# Mutating a nanobody against a Psychroserpens algicola lipocalin family protein

Target, a lipocalin family protein from Psychroserpens algicola: MKTIKHLGLLVLALLTINCSGDDDNNSDGELTVRELLISGKWYNESVTPGSYTDCEKMSYIQFSNNGTFTIENFEIVAGNCESFGINTASFTLTNNTDITISFEGDTINAEIISITENLLTINTDNDETVVFDKIEG

Starting nanobody, numbered sequentially along the chain: EVQLVESGGGLVQAGGSLGLSCSASGLTFDLYTFGWYRQAPGKQREFVARISRSGNAYYADTVKGRFTISRDNAKNTVYLQMNSLKPEDTAVYYCSSFEIFLPWYWGQGTLVTVSS

A model of the two together, with the target as the first chain:
Amino acid sequence: MKTIKHLGLLVLALLTINCSGDDDNNSDGELTVRELLISGKWYNESVTPGSYTDCEKMSYIQFSNNGTFTIENFEIVAGNCESFGINTASFTLTNNTDITISFEGDTINAEIISITENLLTINTDNDETVVFDKIEG
Amino acid sequence: EVQLVESGGGLVQAGGSLGLSCSASGLTFDLYTFGWYRQAPGKQREFVARISRSGNAYYADTVKGRFTISRDNAKNTVYLQMNSLKPEDTAVYYCSSFEIFLPWYWGQGTLVTVSS
């Protein structure tokens, strides 16, 4: 019984390495979750379930280094997008994920799902997912 | 689908009293702050009262001592008792639900007219 010899010719493909979009030169200095969180206003972008109107996307939250939480809500009133005023509270950040807001005698919790310089995604204690960005509107 | 439905509006003479109620459905009532806002013709909608999840009440200065907000979590209902009414209290009164990270929900409003 003769063994059949298969001569497999492996063609060594020349690997042309494209340095396409090498972003290893991105700015250094990883920001902490806290530094990202306090980096300015976070405007409403999307909510699931549900959606925002363009006017509601003017609404923002802000976390300040001194532990202050700020919210300003906007809504259409007689055809105009109007502020309903600014409310303040205190916040803490625990384990780089858990936001606790103390507001009007209540404790309100949220979990940071992801955060970058431009996007913040949280889950609320009401099981809703909210996305904020840095762009008013 | 979240719905807030106000009732109890009407015509009342100055110095009188009126009770408003707001029935909520399509949300977990206990997890929301609720409030009352009002809008007079040609004016911006203004804050009247808010009641936190735990029942802490907050009032605009213009209504303190005259208005009382309350909630009944078993009935999914928010109340606004308005006493010592003035013509300046004439407005459409809106129930709202508020959660600090979420969009606001609004009722359709109920008209209160206070005659002098």

All structures and outcomes below were computed rather than measured.

## CDR2 and the hydrophobic stretch of CDR3

The S54Y+Y58R+P103V mutant's predicted grip on the target was far looser than that of the starting design, which remained the running best. In CDR2, Ser54 had hydrogen-bonded to target Asp106, and Tyr58 to the backbone of target Glu104, while Pro103 in CDR3 had rested on target Tyr52. The mutant could not be placed confidently on the target, so its contacts were unknown. Replacing a small hydrogen-bonding serine with a bulky ring may have been costly, but no mutation could be singled out.

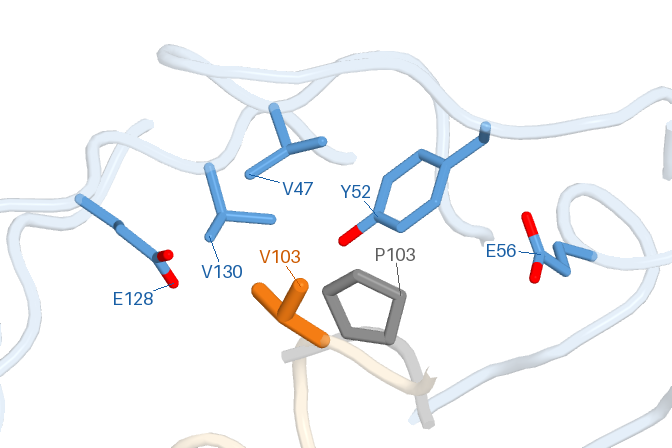
P103V near target Val47, Tyr52 and Glu56, with the old side chain gray, the new one orange and target residues blue. The close-ups each come from a single predicted structure, whose polar contacts are dashed; the text counts only contacts that most of the models share.

For F98W+F101Y, the model expected binding to fall, and the pair was dropped. Binder Phe98 had lain against target Phe103, and binder Phe101 had sat among target Ile61, Phe69, Ile101, Ile108, Ala110 and Ile122. No reliable complex emerged. A tyrosine hydroxyl would plausibly lack a partner in such nonpolar surroundings, although the larger ring at 98 could also have been responsible.

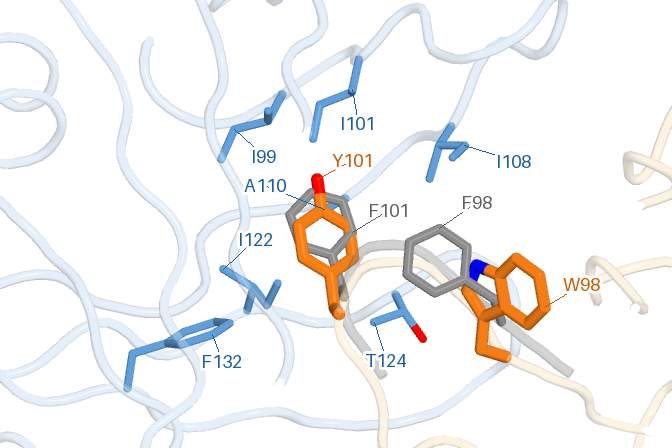
F101Y and F98W, with target Ile101, Ile108, Ala110 and Ile122.

Within the binder, F98S+P103Y sharply decreased predicted affinity and was discarded. It altered the residues that had met target Phe103 and Tyr52, and the mutant's position on the target was again uncertain. Serine offers little nonpolar surface and tyrosine lacks proline's backbone constraint, so either could have unsettled CDR3.

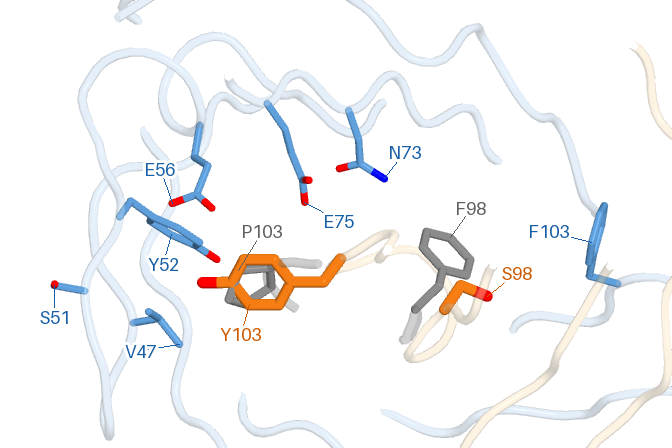
P103Y and F98S, with target Tyr52, Glu56 and Phe103.

F98L alone seemed to leave modelled affinity about where it was, and it was not kept. Leu98 made no consistent contact in place of the ring's packing on target Phe103. Elsewhere, binder Arg53 and Ser54 lost contacts with target Asp106, while binder Leu31 and Tyr32 gained hydrogen bonds to target Asn126 and Glu128, respectively. The ring at 98 thus appeared dispensable, perhaps because these shifts offset one another.

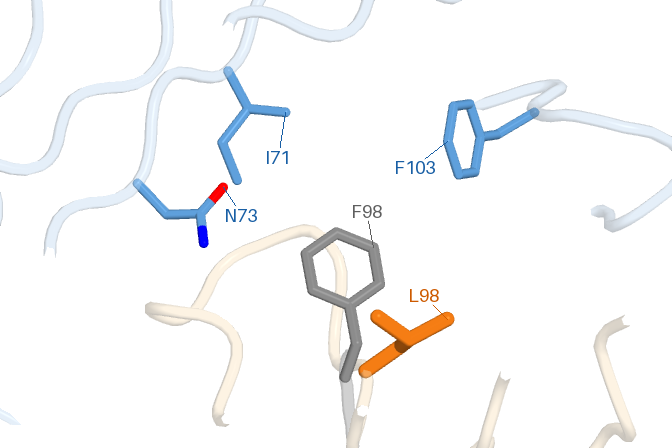
F98L, with target Ile71, Asn73 and Phe103.

## Around target Glu104 and the nonpolar pocket

The Y58K+L102F mutant's computed grip was no tighter or looser than before, so the starting design stood. Binder Lys58 only grazed target Glu104, which the tyrosine had both packed against and hydrogen-bonded. Binder Leu102 had leaned on target Thr124 and Glu128, whereas Phe102 brushed Glu128 and nearby residues, including Val47 and Tyr52, without settling on any. The acidic binder Glu99 also came close to target Glu128.

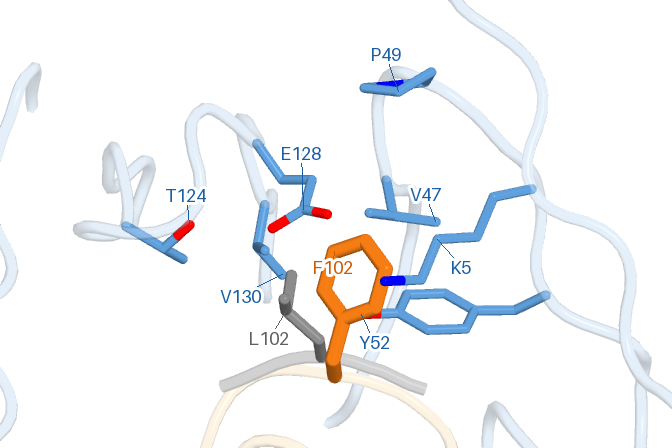
L102F, with target Val47, Tyr52, Thr124 and Glu128.

For Y58F, the model expected binding to hold, and the mutation was set aside. Phe58 still packed against target Glu104 but, lacking a hydroxyl, no longer bonded to its backbone. That hydrogen bond presumably contributed little.

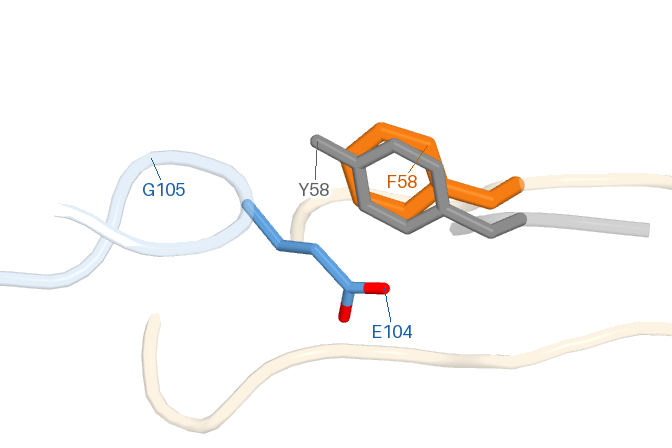
Y58F, with target Glu104 and Gly105.

R50Y+I100L+F101V greatly decreased the binder's predicted affinity and was rejected. In CDR2, Arg50 had formed a salt bridge with target Glu104. In CDR3, Ile100 had packed against target Phe69, Ile101, Phe103 and Ile108, beside the pocket occupied by binder Phe101. The model found no dependable arrangement for the mutant. Removing the charge, reshaping residue 100 or underfilling the pocket with valine could each have explained the loss.

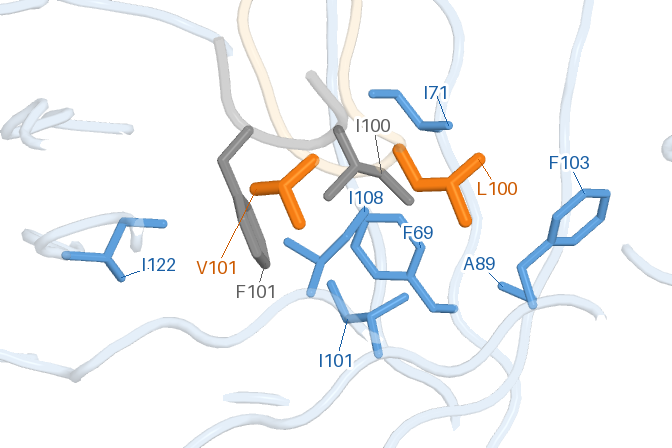
F101V and I100L, with target Phe69, Ile101, Phe103, Ile108 and Ile122.

F34M+Y58N+F98L appeared to leave computed affinity essentially unchanged and was not carried forward. Residue 34 in CDR1 had no lasting contact with the target in either form. Binder Asn58 kept the packing on target Glu104 without the backbone hydrogen bond, and binder Leu98 only skimmed target Asn73 and Phe103. Neither 58 nor 98 seemed to require an aromatic ring.

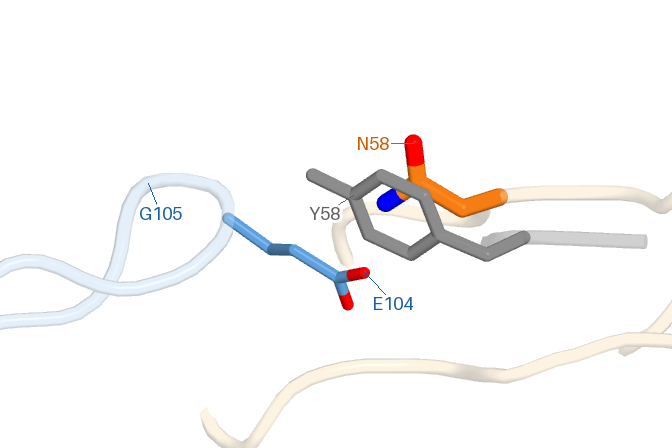
Y58N, with target Glu104 and Gly105.

## CDR3, CDR1 and the target's acidic residues

The T28D+E99Y+P103R mutant's predicted grip was tighter, and it became the running best. Binder Glu99 had sat near the like-charged target Asp125. Tyr99 instead hydrogen-bonded to that residue's side chain and backbone and packed against target Ile108, Thr124 and Asn126. Binder Arg103 retained the contact with target Tyr52, reached Glu56 and bonded to the backbone of Ser51. Residue 28 in CDR1 made no stable contact before or after. Relief of charge repulsion and the added hydrogen bonds probably accounted for the gain, though the mutations were not tested separately.

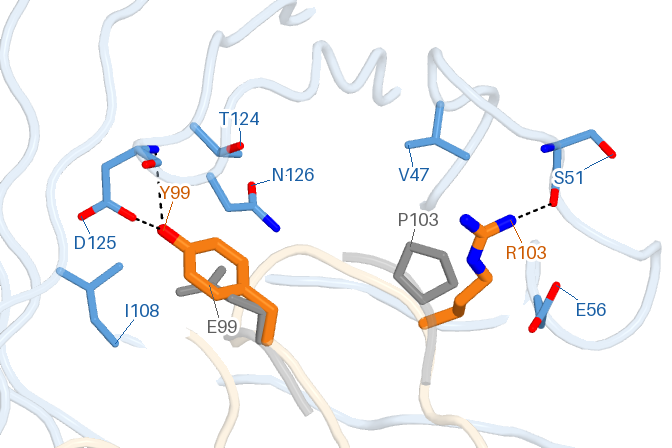
E99Y and P103R, with target Ser51, Glu56, Thr124, Asp125 and Asn126.

For L31Y+Y32F+R103W, the model expected binding to fall steeply from the new running best, and the mutations were dropped. In CDR1, Leu31 had packed on target Asn126, which Tyr32 touched only lightly. Binder Arg103 had engaged target Ser51, Tyr52 and Glu56. The mutant gave no trustworthy complex. Tryptophan removed a positive charge beside target Glu56, but neutral proline had been tolerated there, so bulk or the CDR1 mutations may have mattered more.

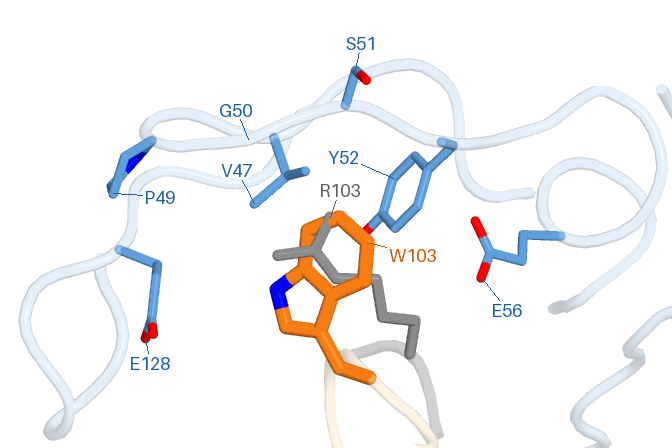
R103W, with target Ser51, Tyr52 and Glu56.

F98Y+L102Q decreased the binder's modelled affinity and was not retained. Binder Tyr98 made only slight contact with target Phe103, on which the phenylalanine had packed. Binder Gln102 replaced leucine's packing on target Glu128 with a hydrogen bond. That bond looked favorable, so the contacts did not fully explain the decline, although the hydroxyl at 98 may have suited its nonpolar neighbor poorly.

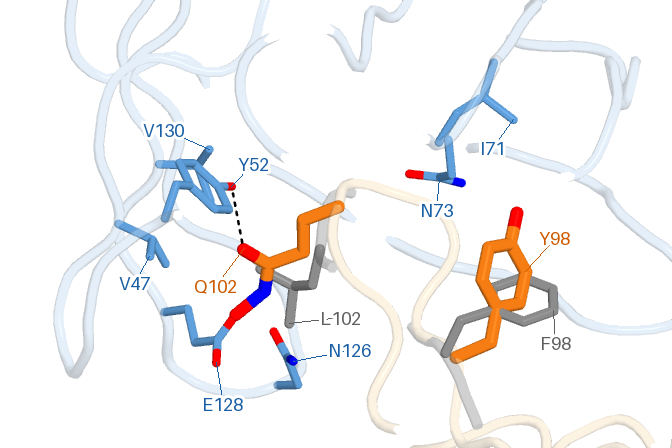
L102Q and F98Y, with target Ile71, Asn73 and Glu128.

It seemed that Y58K+L102S left predicted affinity higher, and this mutant became the running best. Binder Lys58 formed a salt bridge with target Glu104, where the tyrosine had by then only packed, and binder Ser102 hydrogen-bonded to target Glu128. Binder Arg50 also gained a hydrogen bond to target Asn87. Both mutations gave a carboxylate a complementary partner. Because Y58K had brought no gain alongside L102F, the small polar serine may have been the more important, but the two mutants were built on different backgrounds.

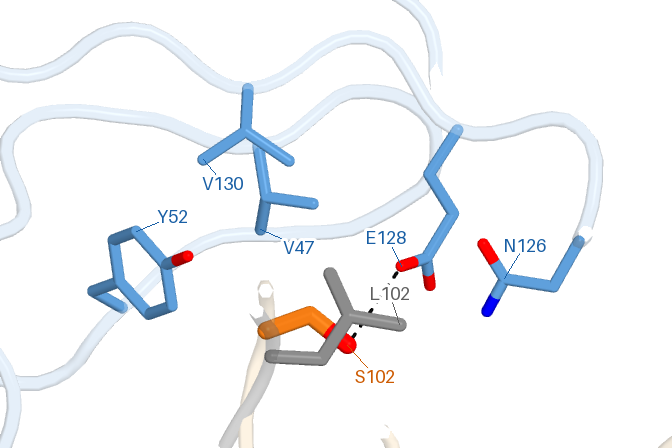
L102S, with target Tyr52, Asn126 and Glu128.

## The end of CDR3 and the CDR1 edge

The D30S+R103P+W104P mutant's computed grip was about as tight as before, and the running best was unchanged. Residue 30 in CDR1 had no regular target contact either way. Binder Pro103 packed on target Tyr52 and Glu56 but gave up the arginine's hydrogen bond to Ser51 and the salt bridge it now made with Glu56. Binder Pro104 kept the tryptophan's contact with target Asn73 and added one with Phe84. Either the arginine's polar contacts were worth little or another mutation offset their loss.

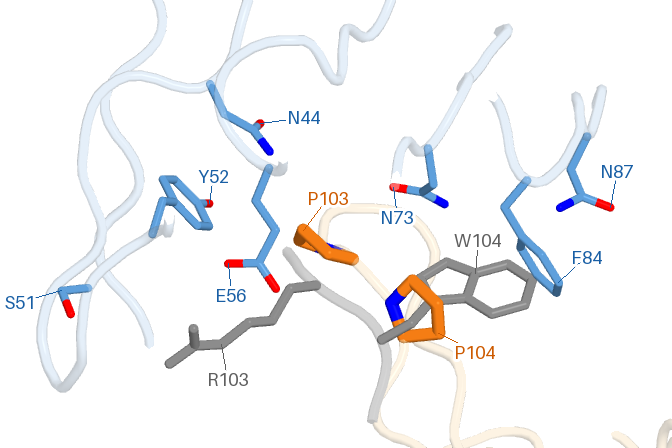
R103P and W104P, with target Ser51, Tyr52, Glu56, Asn73 and Phe84.

For W104A, the model expected binding to rise, making this mutant the running best. Binder Trp104 had packed on target Asn73, whereas Ala104 merely grazed target Glu56. The new contacts appeared nearby: binder Phe98 reached target Ile71, and the backbone of binder Ser102 hydrogen-bonded to target Asn44 and Tyr52. Removing the large indole probably let CDR3 seat more closely. The proline mutant had shown no such gain, possibly because it constrained the backbone or also lacked Arg103.

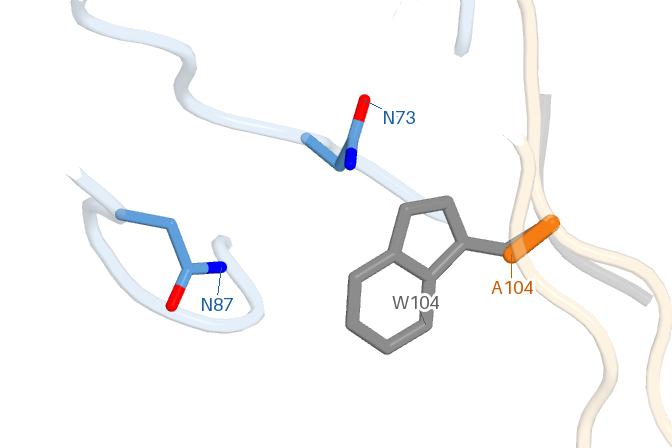
W104A, with target Asn73 and Asn87.

L31N did not appreciably alter the binder's predicted affinity and was not adopted. Asn31 preserved the leucine's packing on target Asn126 and added a hydrogen bond, and binder Tyr32 also packed against Asn126. The extra bond may have done little more than replace bonds to water.

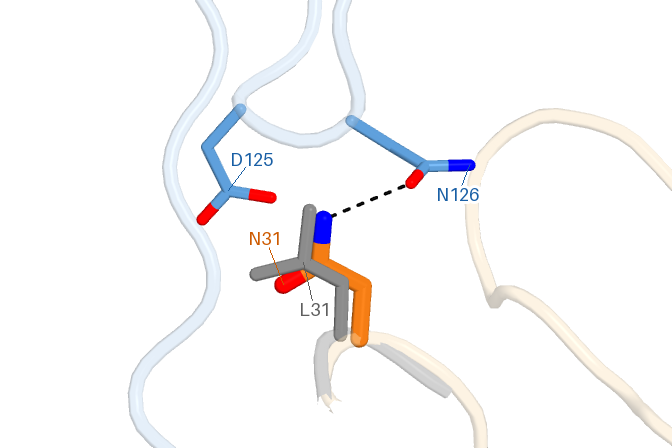
L31N, with target Asp125 and Asn126.

## What the predictions favor

The best design overall carried T28D+Y58K+E99Y+L102S+P103R+W104A. It was predicted to bind far better than the start, with a confidently modelled interface.

Its sequence: EVQLVESGGGLVQAGGSLGLSCSASGLDFDLYTFGWYRQAPGKQREFVARISRSGNAKYADTVKGRFTISRDNAKNTVYLQMNSLKPEDTAVYYCSSFYIFSRAYWGQGTLVTVSS

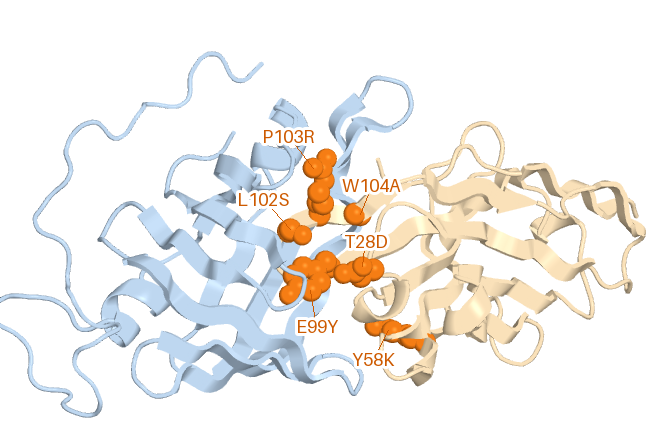
The whole final complex, with the target pale blue, the binder pale orange and side chains that differ from the start as orange spheres.

The predictions favored a nonpolar CDR3 center, with binder Ile100 and Phe101 against target Phe69, Ile108 and their hydrophobic neighbors. Every mutant that altered these two residues fared worse, though each carried other mutations. Binder Phe98 lay on target Ile71 and Phe103. Leucine was tolerated at 98, whereas serine, tyrosine and tryptophan appeared only in mutants predicted to bind more weakly.

Around that center, the predictions favored hydrogen-bond donors and positive charges facing the target's acidic residues. Binder Arg50 paired with target Glu104, and binder Ser52, Arg53 and Ser54 with target Asp106. Binder Arg53 and Tyr99 met target Asp125, while binder Ser102 met target Glu128 and binder Arg103 met target Glu56. A small alanine suited binder position 104, and framework Tyr37, Arg45 and Trp106 covered target Phe84. Binder positions 31 and 58 were permissive, and Lys58's salt bridge did not persist in the final complex.

The predictions argued against tryptophan at binder position 104. Less firmly, since these mutations were never isolated, they also disfavored an acidic residue at 99, large aromatics at 54 or 103, loss of Arg50, and a smaller or more polar side chain at 101.